How does a small helical protein hold on to a surface made mostly of loops, where greasy side chains lie among charges and exposed backbone? It has to cover the hydrophobic groups without stranding the polar ones. That is the problem posed by this site on our target, the probable chemoreceptor glutamine deamidase CheD from bacteria.

Here is the target: MQNIIDVNTGDVKVSCGGEVLRSLALGSCIAVVAYDPASGAGGIAHIMLPGMAPENARLSGTFYAEDAISNMLELFSEAGTDTGNLEVFLVGAANVLKRHDDTICEANINSVLKIMDEKGINVVSSFLGGTERKRVYLDTSSGSVFCSQGDDSDMITLRGPGQNADFVSYI

And here is our starting minibinder, 66 residues long: MSEALKELKKNMGGSDEELVKLLKRLAKKEKDPHMKMILEAAIHFKESASFKEILERLVKHLEKMQ

Folding the sequences together gives this model.
């Protein structure tokens, strides 16, 4: 059985050892899932908050989109990954409180997408929005990315092993 | 130390339901936009098995901002 690495809220992990990285309980948070098919390195940043940490808290700031993504890219660089090779998948941002005046999900989505655009990073697919809490898995041995939501036991494949088939993205 | 952080630390021993109610009250009266955003985001962890763990980590983060 492969090792499983949990990437919890505010954590960033990168691995190339064939582990399965997973983020469970994705409400308003966004998991930024990144995979380099050339090296087999994979990572997840589990982001809670949009923007960047205040200057006095930057070292503990991976709750924030900017800080978490920068940290993850640094870890990929240390692993020898060219950011031009990264395939990125976004999962989460569910309005689990079902509040029509809730703004945090949209703020997280907008912040992450802005950062990806500014850095020229390829967002291949996403599973964002709705009202059901999500979960995502990255199998670094194969590059498979799959997710599910709520009580649904059926998995949605965002990236298959050795396949380039398009998958449905939801907002 | 902000009033919201003081109240949150004081009440970390409460039930998840009590903590959610506290977070909603604190977010509603909070004047600092950044603190308000954090409090509102924390409410989204309602009914998560890791709710208290995440909240404890968030409190440590907020303490470093003081």
């Amino acid at each position: 059985m492969q090792n499983i690495i949990d990437v919890n809220t505010g954590d960033v992990k990168v691995s190339c050892g064939g582990e399965v990285l997973r983020s469970l309980a994705l409400g308003s948070c966004i998991a930024v899932v990144a995979y380099d098919p050339a090296s087999g390195a994979g990572g997840i940043a589990h982001i809670m908050l949009p923007g960047m940490a205040p200057e006095n808290a930057r070292l503990s700031g991976t709750f924030y989109a900017e800080d978490a993504i920068s940290n993850m890219l640094e870890l990929f660089s240390e692993a020898g990954t060219d950011t031009g090779n990264l395939e990125v998948f976004l999962v989460g941002a569910a309005n689990v409180l079902k509040r029509h005046d809730d703004t945090i999900c949209e703020a997280n989505i907008n912040s992450v997408l802005k950062i990806m655009d500014e850095k020229g990073i390829n967002v291949v697919s996403s599973f964002l929005g709705g009202t059901e809490r999500k979960r995502v898995y990255l199998d670094t041995s194969s590059g498979s990315v799959f997710c599910s939501q709520g009580d649904d036991s059926d998995m949605i494949t965002l990236r298959g092993p050795g396949q380039n088939a398009d998958f449905v993205s939801y907002i | 130390m902000s009033e919201a952080l003081k109240e949150l630390k004081k009440n970390m021993g409460g039930s998840d339901e009590e903590l959610v109610k506290l977070l909603k009250r604190l977010a509603k009266k909070e004047k600092d936009p950044h603190m308000k955003m954090i409090l509102e985001a924390a409410i989204h962890f309602k009914e998560s098995a890791s709710f208290k763990e995440i909240l404890e980590r968030l409190v440590k983060h907020l303490e470093k901002m003081q």

Every structure and binding effect here is computed, and none is measured.

The binder presents its third helix, with contacts from His34 to Phe45, then a loop, then its fourth helix, with contacts from Ile54 to Met65. Each step mutates the working design, meaning the best binder so far.

## Step 1: positions 45 and 50

We begin with leucine in place of Phe45 and proline in place of Ser50. Predicted binding is improved, and both mutations carry forward. Leucine keeps the ring's contacts with the target's Thr9 and Met48 but gives up Cys29, while the proline only grazes the target's Asn8. Hydrogen bonds shift elsewhere too: two to the target's Arg133 disappear, and new ones reach its backbone at Gly10 and Ala25. Either mutation could be responsible.

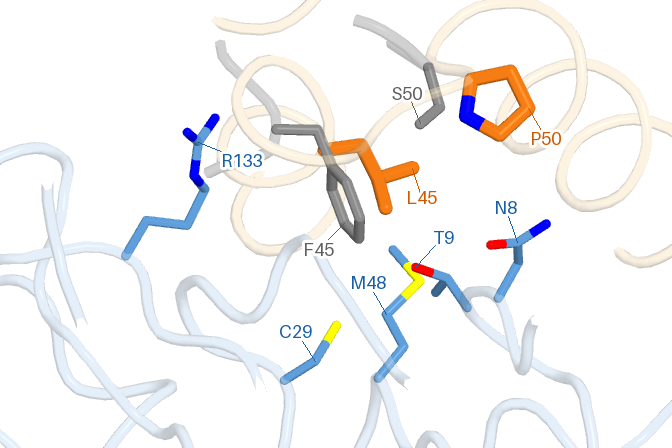
Leucine in place of Phe45 and proline in place of Ser50 near target Asn8, Thr9 and Met48, with old side chains gray, new ones orange and target residues blue. Throughout, dashed lines are the polar contacts of just the one model drawn; the text goes by what most predictions agree on, which may be fewer bonds.

## Step 2: positions 41 and 65

Next come tyrosine in place of Ala41 and tryptophan in place of Met65. The pair scores far below the working design. Yet tyrosine adds contacts with the target's Leu49 and Pro50, and tryptophan with its Asn56 and Ala57. The contacts do not explain the loss, though such large rings may be hard to accommodate.

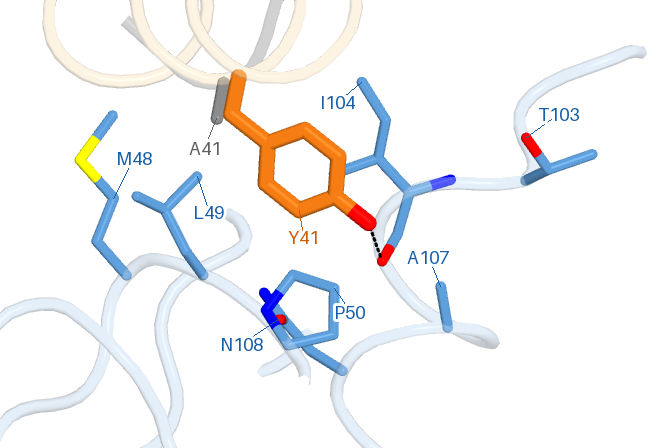
Tyrosine in place of Ala41, beside target Met48, Leu49, Pro50 and Ile104.

## Step 3: positions 57 and 58

Alanine in place of Arg57, with lysine in place of Leu58, is strongly disfavored by the calculation. No reliable binding pose emerges. Alanine cannot reproduce arginine's salt bridge to the target's Asp11, and lysine brings charge to where leucine meets the target's Met48 and Phe63. Both are plausible costs.

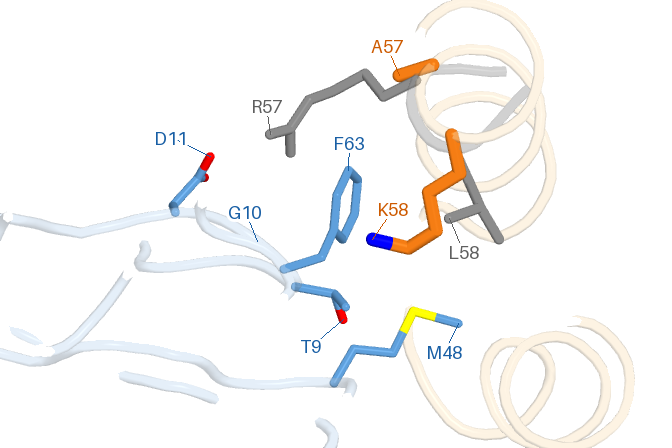
Alanine in place of Arg57 and lysine in place of Leu58, overlaid on the earlier pose near target Asp11, Met48 and Phe63.

## Step 4: positions 41 and 49

With glycine in place of Ala41 and arginine in place of Ala49, predicted binding is reduced. Alanine's methyl group rests on the target's Met48 and Ile104, which glycine hardly reaches, and glycine may also loosen the helix. The loop arginine, like the alanine before it, makes little contact.

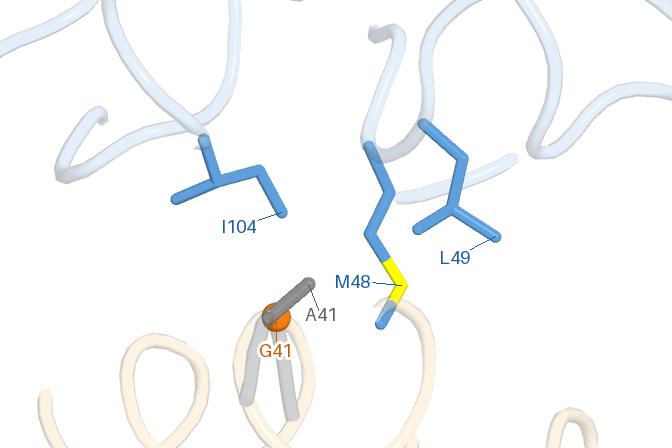
Glycine in place of Ala41, facing target Met48, Leu49 and Ile104.

## Step 5: positions 54 and 66

Now take leucine in place of Ile54 and histidine in place of the terminal Gln66. This is predicted to be deleterious. Leucine still lies against the target's Thr9, and histidine still just brushes its Asn56, so the contacts offer no clear reason.

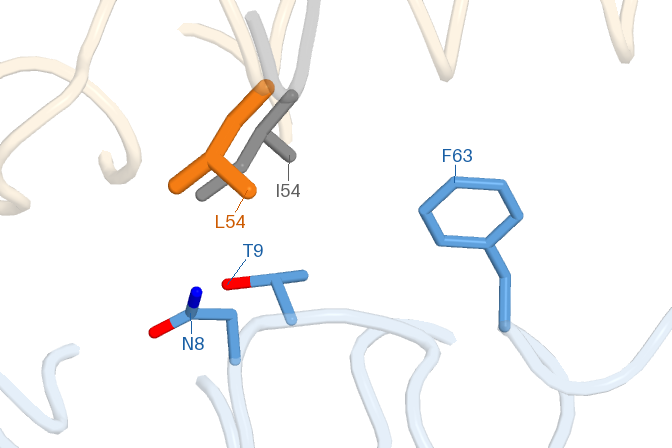
Leucine in place of Ile54, with target Asn8, Thr9 and Phe63.

## Step 6: positions 44 and 50

Asparagine in place of His44, with threonine in place of the binder's Pro50, scores above the working design and replaces it. Asparagine keeps contact with the target's Ser28, Val96 and Leu97, loses Asp102 and Ile104, and regains a hydrogen bond from its backbone to Arg133. Threonine stays at the margin. A compact, neutral side chain may suit position 44, but we cannot separate the two mutations.

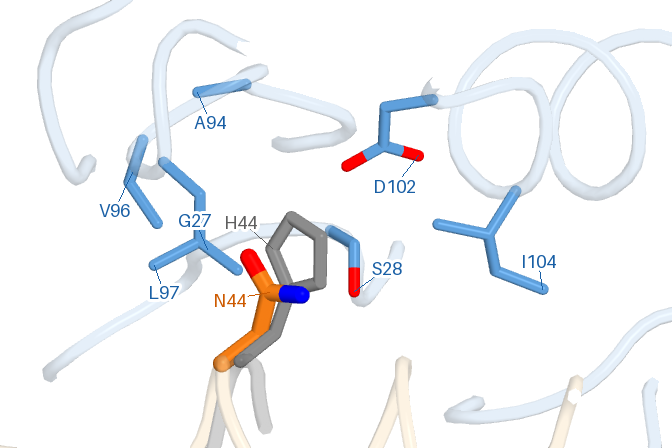
Asparagine in place of His44, among target Ser28, Val96, Leu97 and Asp102.

## Step 7: positions 34 and 44

What about leucine in place of His34 and lysine in place of Asn44? Predicted binding is reduced. Lysine gains a salt bridge to the target's Asp102, but leucine loses histidine's packing and hydrogen bond with the target's Tyr64. That loss may outweigh the new charge pair.

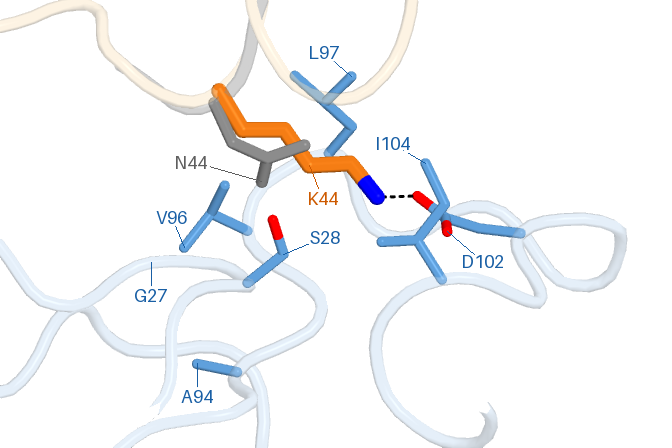
Lysine in place of Asn44, among target Ser28, Val96, Leu97 and Asp102.

## Step 8: positions 43 and 54

Alanine in place of Ile43 and asparagine in place of Ile54 are together predicted to be strongly deleterious. Alanine scarcely reaches the target's Leu97, which isoleucine covers. Asparagine still meets the target's Thr9, but with a polar side chain, and the binder's Arg57 loses two of its partners, the target's Gly10 and Phe63. Poorer hydrophobic packing is a likely cause.

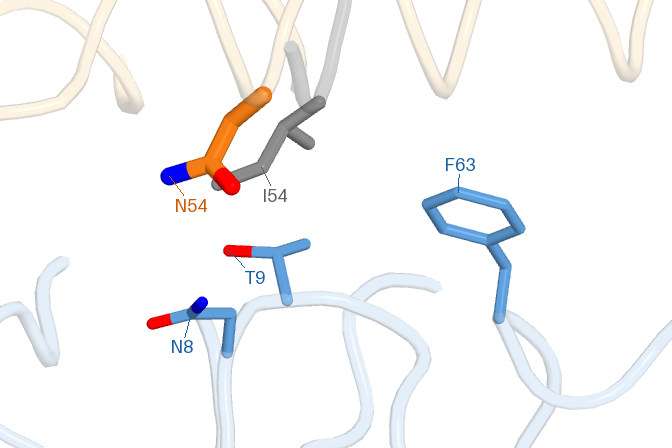
Asparagine in place of Ile54, near target Asn8, Thr9 and Phe63.

## Step 9: positions 45 and 64

Here we have proline in place of Leu45 and phenylalanine in place of Lys64. The result scores far below the working design. Phenylalanine keeps lysine's contacts, whereas proline loses hold of the target's Thr9 and Met48. Lacking an amide hydrogen, proline may distort the helix end, which would explain why the binder's Asn44 also loses packing.

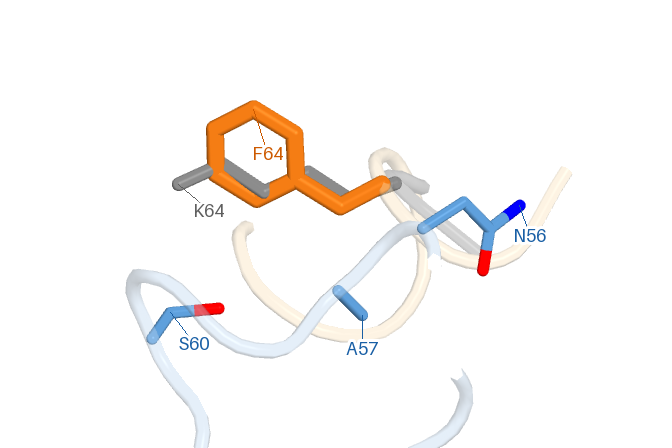
Phenylalanine in place of Lys64, beside target Asn56, Ala57 and Ser60.

## Step 10: positions 42 and 47

Put lysine in place of both Ala42 and Glu47, and predicted binding is sharply reduced. The binder has no dependable placement. In the working design, Glu47 pairs with the target's Arg133, which lysine could repel. Ala42 only skims the target's Met48, and a long, charged side chain may fit poorly there.

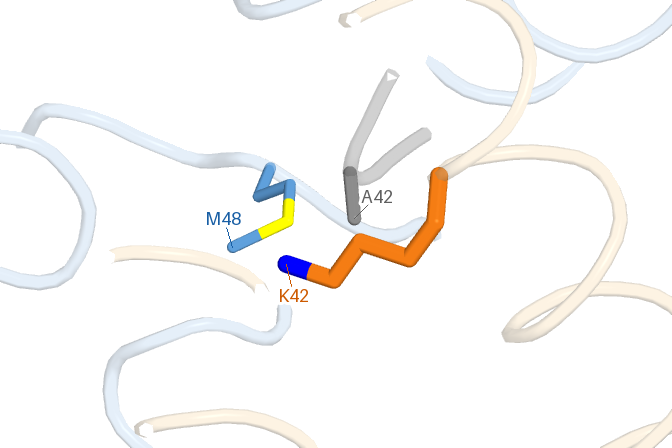
Lysine in place of Ala42, near target Met48.

## Step 11: positions 47 and 64

Aspartate in place of Glu47, with alanine in place of Lys64, is favored by the calculation, and both join the working design. The salt bridge to the target's Arg133 goes, as does a hydrogen bond to its Asn56, while alanine still touches the target's Ala57. These contacts do not account for the gain, although alanine's preference for helices might contribute.

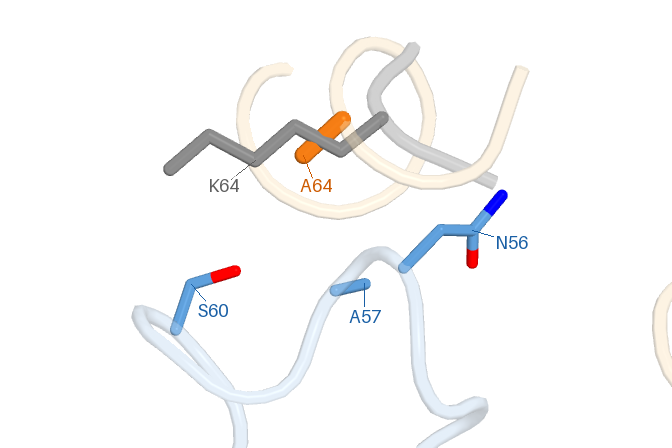
Alanine in place of Lys64, beside target Asn56, Ala57 and Ser60.

## Step 12: positions 44 and 58

Glutamate in place of both Asn44 and Leu58 is predicted to be highly deleterious. No convincing complex forms in the model. The outgoing asparagine touches the target's Leu97, and the leucine its Met48 and Phe63. Burying charges against these greasy groups would probably be costly.

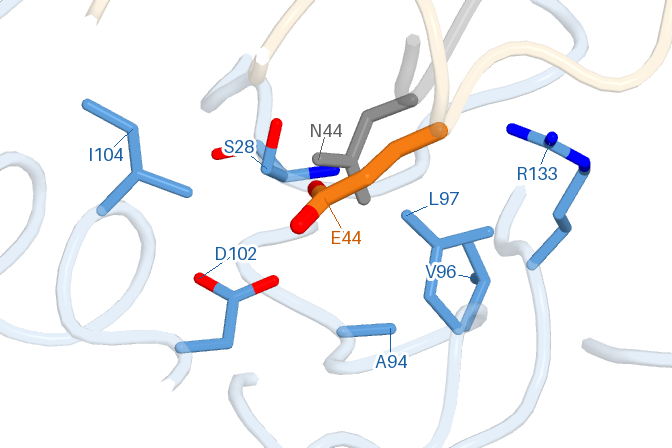
Glutamate in place of Asn44, overlaid on the earlier pose near target Ser28, Leu97 and Asp102.

## Step 13: positions 57 and 61

With lysine in place of Arg57 and glutamate in place of His61, predicted binding is greatly reduced. Lysine preserves the salt bridge to the target's Asp11 but loses the hydrogen bonds that arginine's branched head gives to the backbone of Thr9 and Gly10. Glutamate trades histidine's bonds to the target's Ser60 and Tyr64 for one to its Gly61 backbone. Keeping the charge pair is apparently insufficient.

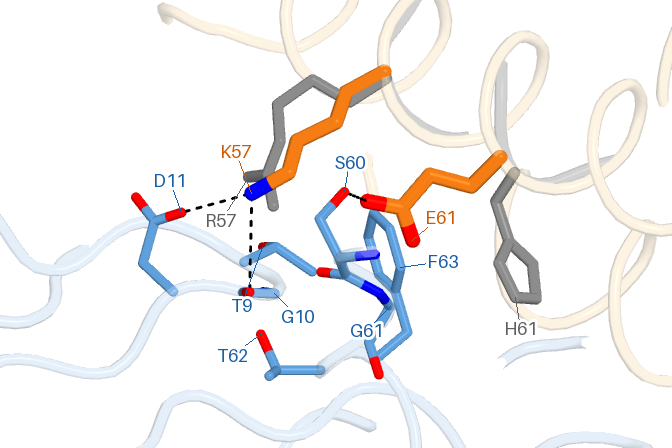
Lysine in place of Arg57 and glutamate in place of His61, with target Thr9, Gly10, Asp11, Ser60 and Phe63.

## Step 14: positions 45 and 47

Tyrosine in place of both Leu45 and Asp47 scores far below the working design. Tyr45 gains a hydrogen bond to the target's Thr9 and reaches its Cys29, while Tyr47 finds no lasting partner. Farther away, the binder's Met37 and His61 lose some packing. Perhaps a ring at 45 shifts the fit, or the loop misses its negative charge.

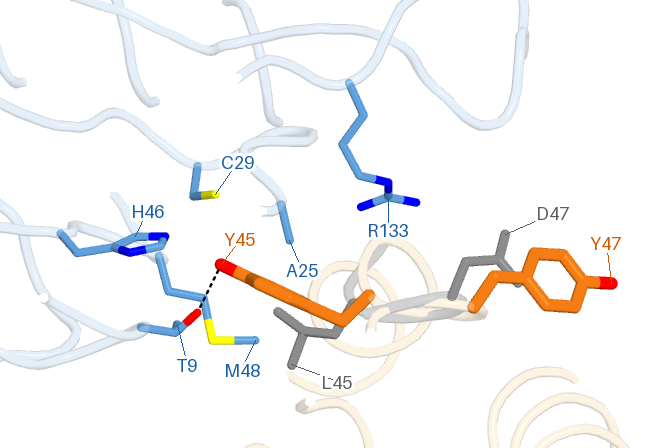
Tyrosine in place of Leu45 and Asp47, with target Thr9, Cys29, Met48 and Arg133.

## Step 15: positions 57 and 61

Consider aspartate in place of Arg57 and threonine in place of His61. The calculation strongly disfavors them and leaves the pose uncertain. Aspartate would face a like charge in the target's Asp11, and threonine is probably too short to span the target's Ser60, Phe63 and Tyr64 as histidine does.

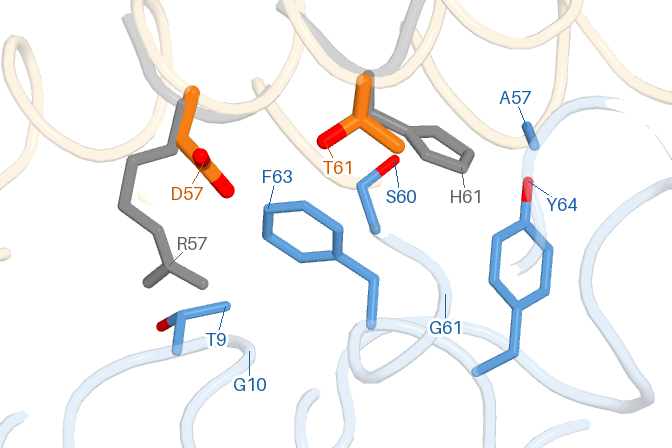
Aspartate in place of Arg57 and threonine in place of His61, overlaid on the earlier pose near target Thr9, Ser60, Phe63 and Tyr64.

## Step 16: positions 57 and 58

Given valine in place of Arg57 and alanine in place of Leu58, predicted binding is much reduced. The model settles on no trustworthy pose. Valine cannot supply arginine's polar bonds, and alanine would cover less of the target's Met48 and Phe63.

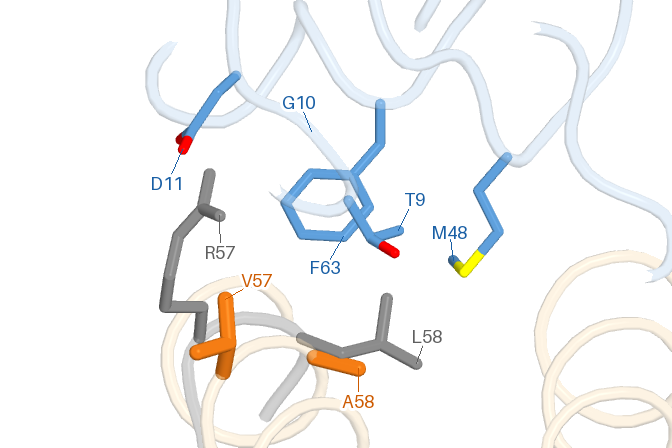
Valine in place of Arg57 and alanine in place of Leu58, near target Asp11, Met48 and Phe63.

## The design and its interface

The best design is the one from step 11, which scores far above the start and has a confidently predicted interface. It carries Asn44, Leu45, Asp47, Thr50 and Ala64.

Here is its sequence: MSEALKELKKNMGGSDEELVKLLKRLAKKEKDPHMKMILEAAINLKDSATFKEILERLVKHLEAMQ

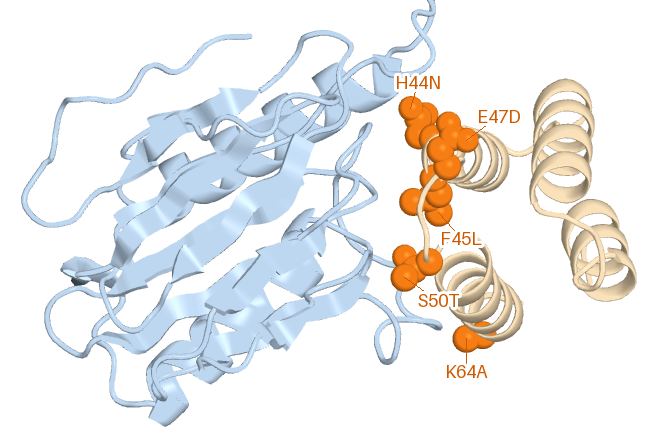
The final complex, with the target pale blue, the binder pale orange and side chains that differ from the start as orange spheres.

So what does CheD want? Because the mutations come in pairs, our reading of each position is an inference. On the binder's fourth helix, the predictions favor arginine at 57, bonding to the target's Asp11 and nearby backbone, and histidine at 61, bonding to its Ser60 and Tyr64. The binder's Ile54 and Leu58 supply hydrophobic packing alongside.

On the third helix, they favor histidine at 34, small alanines at 41 and 42, a compact neutral residue at 44, and aliphatic side chains at 43 and 45 against the target's Leu97 and Met48. The following loop does best with an acidic residue at 47.

The predictions disfavor designs that replace Arg57, put charge at 42, 44 or 58, use glycine or a large ring at 41, or place proline or tyrosine at 45.